Nanobody substitutions against excinuclease ABC subunit C

The target is excinuclease ABC subunit C from Cytophagales, possibly a single domain of it.

Target sequence: MDTFTVYILYSPTIDKFYIGYTSNIEQRLHFHNDSDKNKIWTKRGQPWEVFFTIQGLHKSQALKIEKYIKRMKSKKHIQELPNNPKSVEELKVKFR

Starting nanobody (both chains are numbered sequentially): EVQLVESGGGLVQPGGSLRLSCAASGRTFSTNSMGWFRQAPGQEREFVALIYLRVGYTDYSDSAKGRFTISRDNAKNTVYLQMNSLKPEDTGVYFCAATRFTRGYKRYWGQGTQVTVSS

All structures and binding effects here are model predictions, and experiments might show otherwise.

Trial 1. Problem: The starting nanobody is the first template, the design each variant is built from and compared with. It has no reliable pose, so its contacts are unknown. What does Phe101Glu + Tyr105Thr, in the binder's CDR3, do?

Solution: Computed binding goes down. The variant has no reliable pose either, so contacts cannot explain the cost of replacing these two aromatic rings. The template stays.

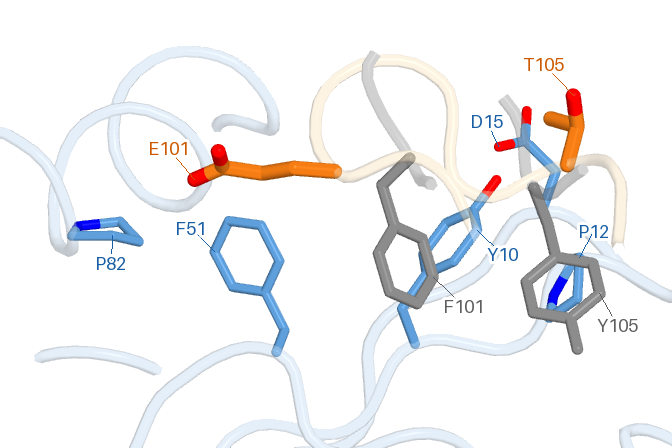
Phe101Glu + Tyr105Thr near target Tyr10, Pro12 and Phe51, with old side chains gray, new ones orange and target residues blue. Each close-up shows one of several predicted models, with close polar atoms joined by dashes; the description keeps to bonds found in a majority of the models.

Trial 2. Problem: With the template's contacts still unknown, how does Tyr52Ala + Thr58Leu + Asp59Glu in CDR2, joined by Phe101Tyr in CDR3, fare?

Solution: It underperforms in silico and is dropped. Its placement is also uncertain, and none of the four substitutions can be singled out.

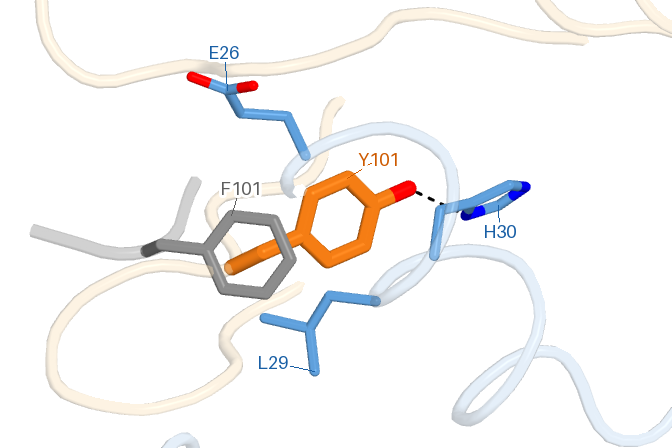
Phe101Tyr, shown with target Glu26, Leu29 and His30.

Trial 3. Problem: Tyr105Leu replaces a CDR3 phenol, whose partners are undefined, with a branched hydrocarbon. What follows?

Solution: The variant is less likely to bind, by the model, and the template stays. The ring or its hydroxyl may matter, but no trustworthy pose shows how.

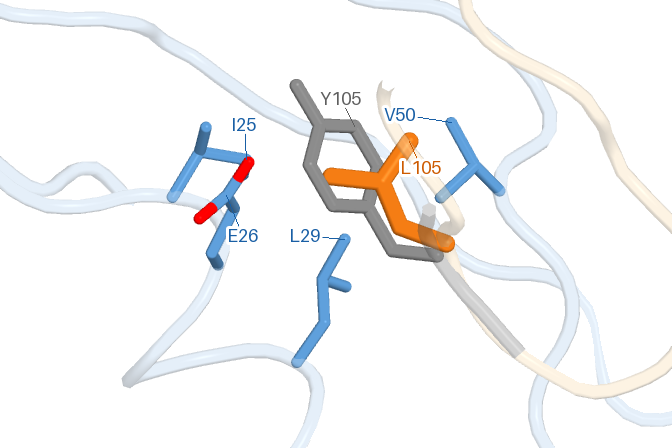
Tyr105Leu, shown with target Ile25, Glu26, Leu29 and Val50.

Trial 4. Problem: Tyr57Ile makes a similar exchange in CDR2, again at a residue with no established contacts. How does it compare?

Solution: Computed binding goes up sharply, and this becomes the template. A credible pose appears, with binder Ile57 resting against Ile25 and Glu26 in a target helix. A compact hydrophobic side chain probably fits that surface better than a long phenol.

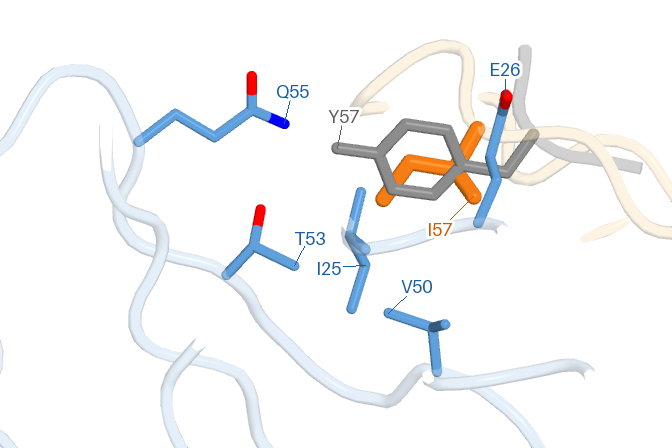
Tyr57Ile, shown with target Ile25, Glu26, Val50, Thr53 and Gln55.

Trial 5. Problem: Binder Phe101, in CDR3, lies against the target's strand residues Tyr10 and Phe51. What is the effect of Phe101Arg?

Solution: It is predicted to destabilize the complex greatly, and is discarded. The model can no longer place the binder. In this template, the pose seems to depend on phenylalanine's contact with the two target rings.

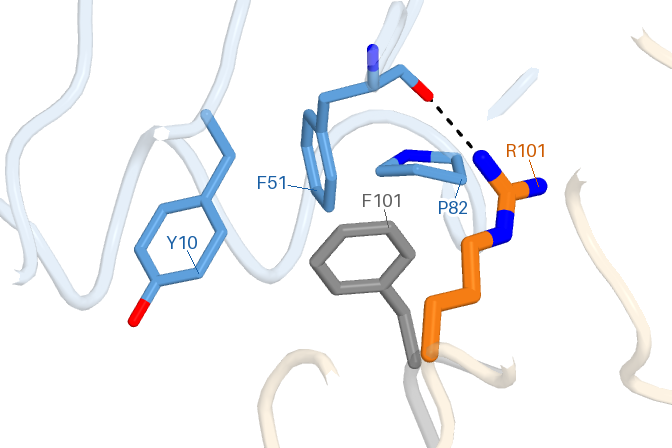
Phe101Arg near target Tyr10, Phe51 and Pro82.

Trial 6. Problem: Binder Tyr105 touches target Tyr10, Pro12 and Glu49, and hydrogen-bonds to Glu49. What happens with Tyr105Val?

Solution: The variant underperforms badly in silico, so the template stays. No dependable pose remains. Valine has no side-chain hydrogen-bond donor and is probably too short to cover the same patch.

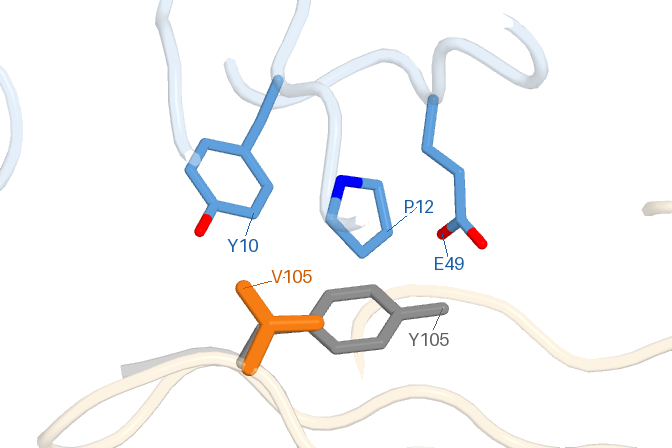
Tyr105Val near target Tyr10, Pro12 and Glu49.

Trial 7. Problem: In CDR2, Val55 grazes target Thr53 and Gln55, while Thr58 hydrogen-bonds to target Glu26 through both backbone and side chain. What does Val55Ile + Thr58Ser do?

Solution: The pair is predicted to stabilize the complex and is carried forward. Ile55 adds a light touch on target Val50, and Ser58 keeps only the backbone bond. Binder Asp59 gains a hydrogen bond to target Asn33, while binder Asp62 loses one to target His30. The loop may sit better overall, but neither substitution can be credited alone.

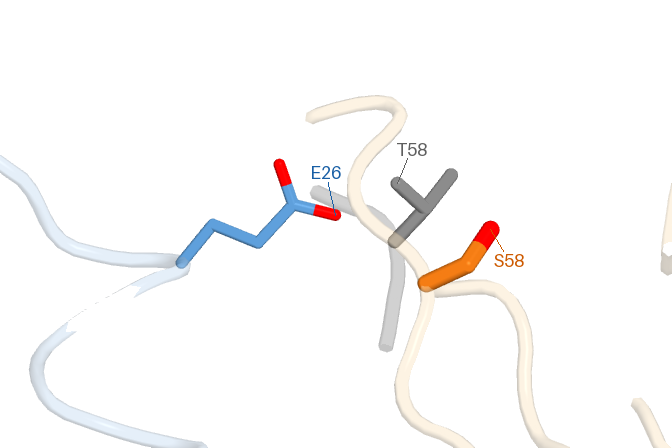
Thr58Ser beside target Glu26.

Trial 8. Problem: Binder Tyr52, in CDR2, contacts target Leu29, Glu49 and Val50 and hydrogen-bonds to the Val50 backbone. Binder Arg54 only brushes target Phe51 and Phe52. How does Tyr52Asp + Arg54Tyr fare?

Solution: Computed binding goes down steeply, and the template stays. The pose becomes uncertain. Aspartate would remove a well-connected ring and put negative charge near target Glu49, a plausible cause, though Arg54Tyr may contribute.

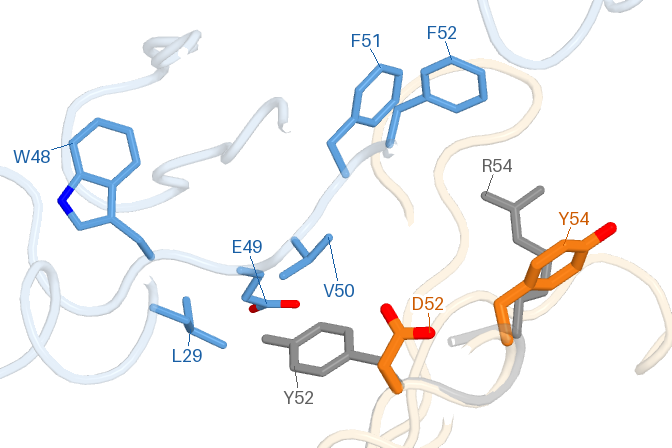
Tyr52Asp + Arg54Tyr near target Leu29, Glu49, Val50, Phe51 and Phe52.

Trial 9. Problem: Binder Asn32, in CDR1, hydrogen-bonds to the target Val50 backbone, as does Tyr52 alongside its packing. In CDR2, Leu50 leans on target Glu49, and the Ser58 backbone bonds to target Glu26. What comes of Asn32Asp + Leu50Met + Tyr52Arg + Ser58Arg?

Solution: By the model, this variant is far less likely to bind, and it is dropped. It has no settled pose. Both binder side chains that bond to Val50 change together, which may loosen the hold on that strand, but the four effects cannot be separated.

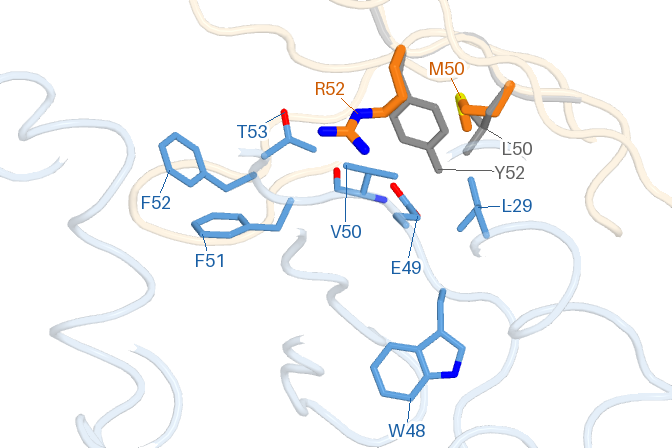
Leu50Met + Tyr52Arg near target Leu29, Trp48, Glu49 and Val50.

Trial 10. Problem: Binder Asp59, in CDR2, sits against target Leu29 and His30 and hydrogen-bonds to His30 and Asn33. Binder Arg54 makes only glancing contact with target Phe51 and Phe52. What does Arg54Lys + Asp59Lys do?

Solution: A large destabilization of the complex is predicted, and the template stays. The binder loses its defined position. The charge reversal at 59 is the likelier cause, since lysine cannot accept hydrogen bonds as aspartate does, although it is not tested alone.

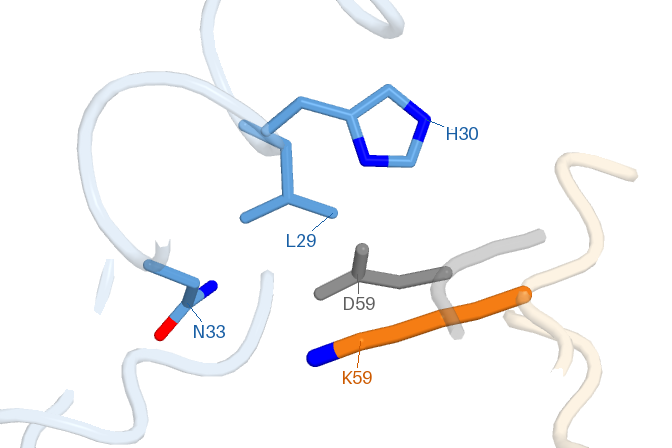
Asp59Lys near target Leu29, His30 and Asn33.

Trial 11. Problem: Binder Tyr105 still covers target Tyr10, Pro12 and Glu49, with a hydrogen bond to the last. How does Tyr105His compare?

Solution: It underperforms in silico and is not kept. His105 retains the hydrogen bond and the contacts with Tyr10 and Pro12, but no longer packs against Glu49. A smaller polar ring apparently does part of tyrosine's job, preserving a pose where valine does not.

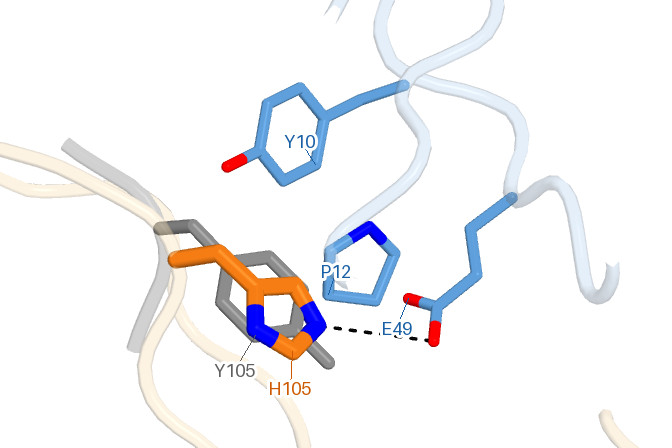
Tyr105His near target Tyr10, Pro12 and Glu49.

Trial 12. Problem: Binder Ile57 rests on target Ile25 and Glu26. What does the reversion Ile57Tyr do in the present template?

Solution: Computed binding goes down by a wide margin, so Ile57 stays. Tyr57 contacts target Glu26 and Leu29 but not Ile25. Binder Tyr52 loses its packing on target Leu29, Ser58 its backbone bond to target Glu26, and Tyr105 its packing on target Glu49. The bulkier ring seems to displace its neighbors, consistent with trial 4.

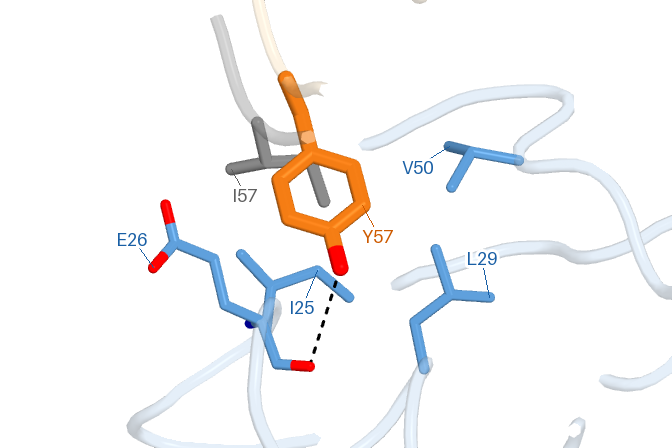
Ile57Tyr near target Ile25, Glu26, Leu29 and Val50.

Trial 13. Problem: Binder Phe29 (CDR1) and Leu53 (CDR2) make no lasting target contact. In CDR3, Thr99 hydrogen-bonds to target Glu49, and Phe101 lies on target Tyr10 and Phe51. What is the result of Phe29Ser + Leu53Phe + Thr99Ser + Phe101Arg?

Solution: This combination outperforms the template in silico and replaces it. Ser29, Phe53 and Ser99 have no persistent target contacts. Arg101 hydrogen-bonds to the target Phe51 backbone and lies along Phe51 and Pro82. Binder Thr102 gains a backbone hydrogen bond to target Asn83, and Ile55 now packs against target Thr53. Since Phe101Arg alone fares poorly in trial 5, arginine's value probably depends on other substitutions made here or in trial 7.

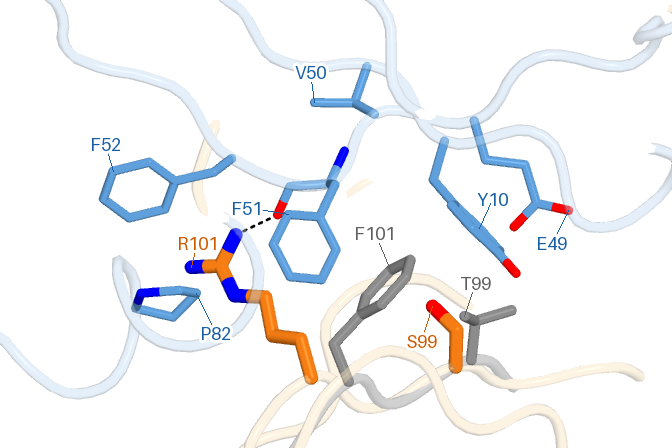
Thr99Ser + Phe101Arg near target Tyr10, Glu49, Phe51 and Pro82.

Trial 14. Problem: Binder Arg54 now has no stable contact, Ile55 meets target Val50 and Thr53, and Ser58 skims target Glu26. Binder Arg101 engages target Phe51 and Pro82. How does Arg54Asn + Ile55Val + Ser58Thr + Arg101Phe fare?

Solution: The model rates it much less likely to bind, and the template stays. Contacts at the three CDR2 positions are unchanged. Phe101 returns to target Tyr10 and Phe51, without arginine's hydrogen bond or Pro82 contact. Binder Thr102 loses its bond to target Asn83, and framework Phe47 leaves target Pro47. New hydrogen bonds, from binder Ser33 to target Glu49 and from binder Tyr60 and Asp62 to target His30, evidently do not compensate. The lost CDR3 contacts may be responsible, but no substitution is isolated.

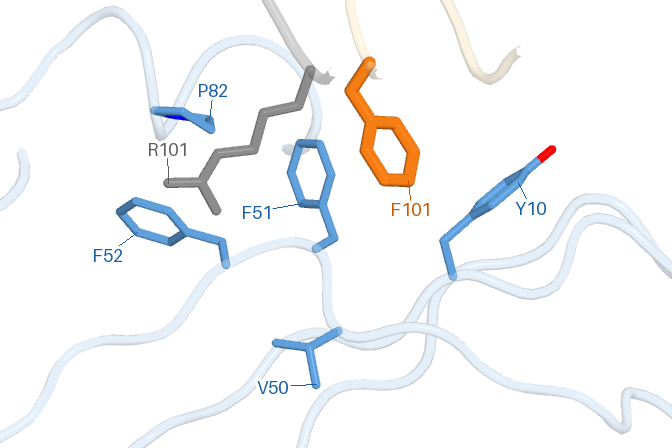
Arg101Phe near target Tyr10, Phe51 and Pro82.

Trial 15. Problem: Binder Ile55 sits on target Val50 and Thr53, and Arg107, in CDR3, forms a salt bridge with target Glu49. What does Ile55Ser + Arg107Tyr do?

Solution: The pair is predicted to destabilize the complex severely and is dropped. No clear pose survives. Serine offers little hydrophobic surface and tyrosine cannot form the salt bridge, so either loss, or both, could account for it.

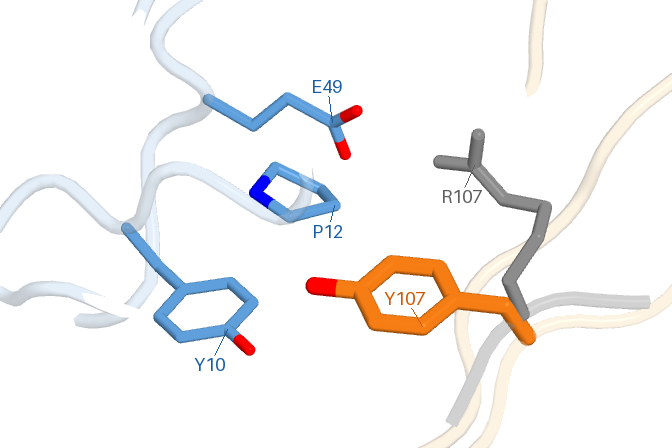
Arg107Tyr near target Tyr10, Pro12 and Glu49.

Trial 16. Problem: Binder Ser33, in CDR1, lightly touches target Glu49. Binder Asp59 contacts target Leu29 and hydrogen-bonds to target Asn33. What follows from Ser33Arg + Asp59Asn?

Solution: Computed binding goes down heavily, and the template stays. The pose is again unresolved. Despite its complementary charge, arginine may be too large for the crowded space around target Glu49. Removing the negative charge at 59 may also hurt, as trial 10 suggests.

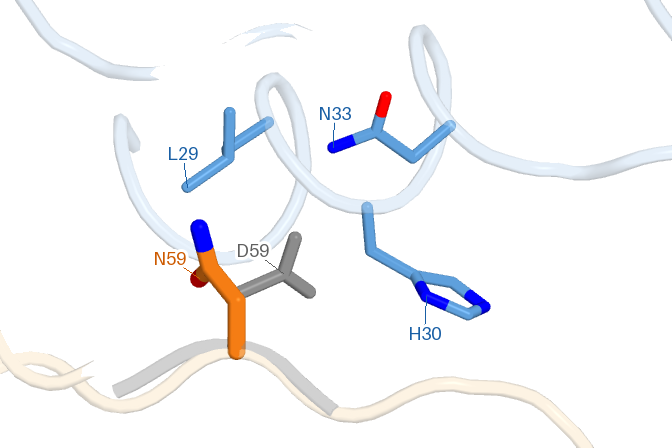
Asp59Asn near target Leu29, His30 and Asn33.

The best design comes from trial 13 and carries Phe29Ser + Leu53Phe + Val55Ile + Tyr57Ile + Thr58Ser + Thr99Ser + Phe101Arg. It far outperforms the starting nanobody in silico, and its interface is predicted with moderate confidence.

Final sequence: EVQLVESGGGLVQPGGSLRLSCAASGRTSSTNSMGWFRQAPGQEREFVALIYFRIGISDYSDSAKGRFTISRDNAKNTVYLQMNSLKPEDTGVYFCAASRRTRGYKRYWGQGTQVTVSS

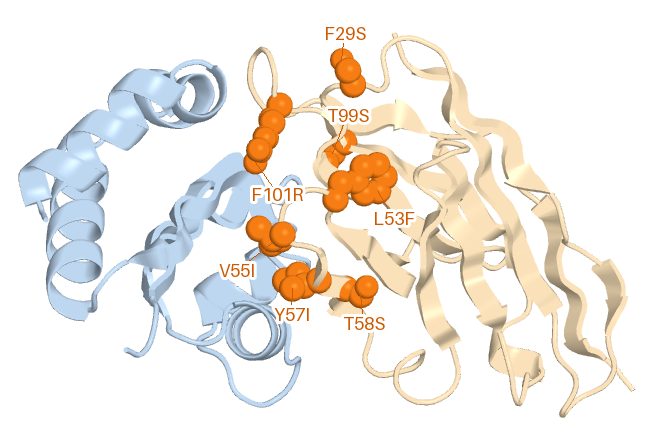
The whole final complex, with the target pale blue, the binder pale orange and side chains that differ from the start as orange spheres.

The predictions favor a binder that holds the target strand around Glu49 to Phe51 together with the neighboring helix. The clearest preferences, each tested alone, are compact, hydrophobic isoleucine at binder position 57, against target Ile25 and Glu26, and tyrosine at 105, covering target Tyr10 and Pro12 while hydrogen-bonding to Glu49.

Combined substitutions give weaker support for the rest. Binder Asn32 and Tyr52 supply hydrogen bonds to the target Val50 backbone, Leu50 and Ile55 add hydrophobic packing along the strand, Arg107 pairs with target Glu49, and Asp59 bonds to target Asn33. At binder position 101, arginine reaches target Phe51 and Pro82 in the final design, but phenylalanine is preferred in an earlier template. Framework contacts, never varied, complete the interface: Phe37 and Phe47 lie on target Pro47, Lys65 bonds to target His30, and Asp62 bonds to target Ser35 despite the like charge of target Asp34 nearby.

The model argues against tyrosine at 57 and smaller side chains at 105. More tentatively, it disfavors charged residues at 52, bulk at 33, and removing the charge at 59 or 107.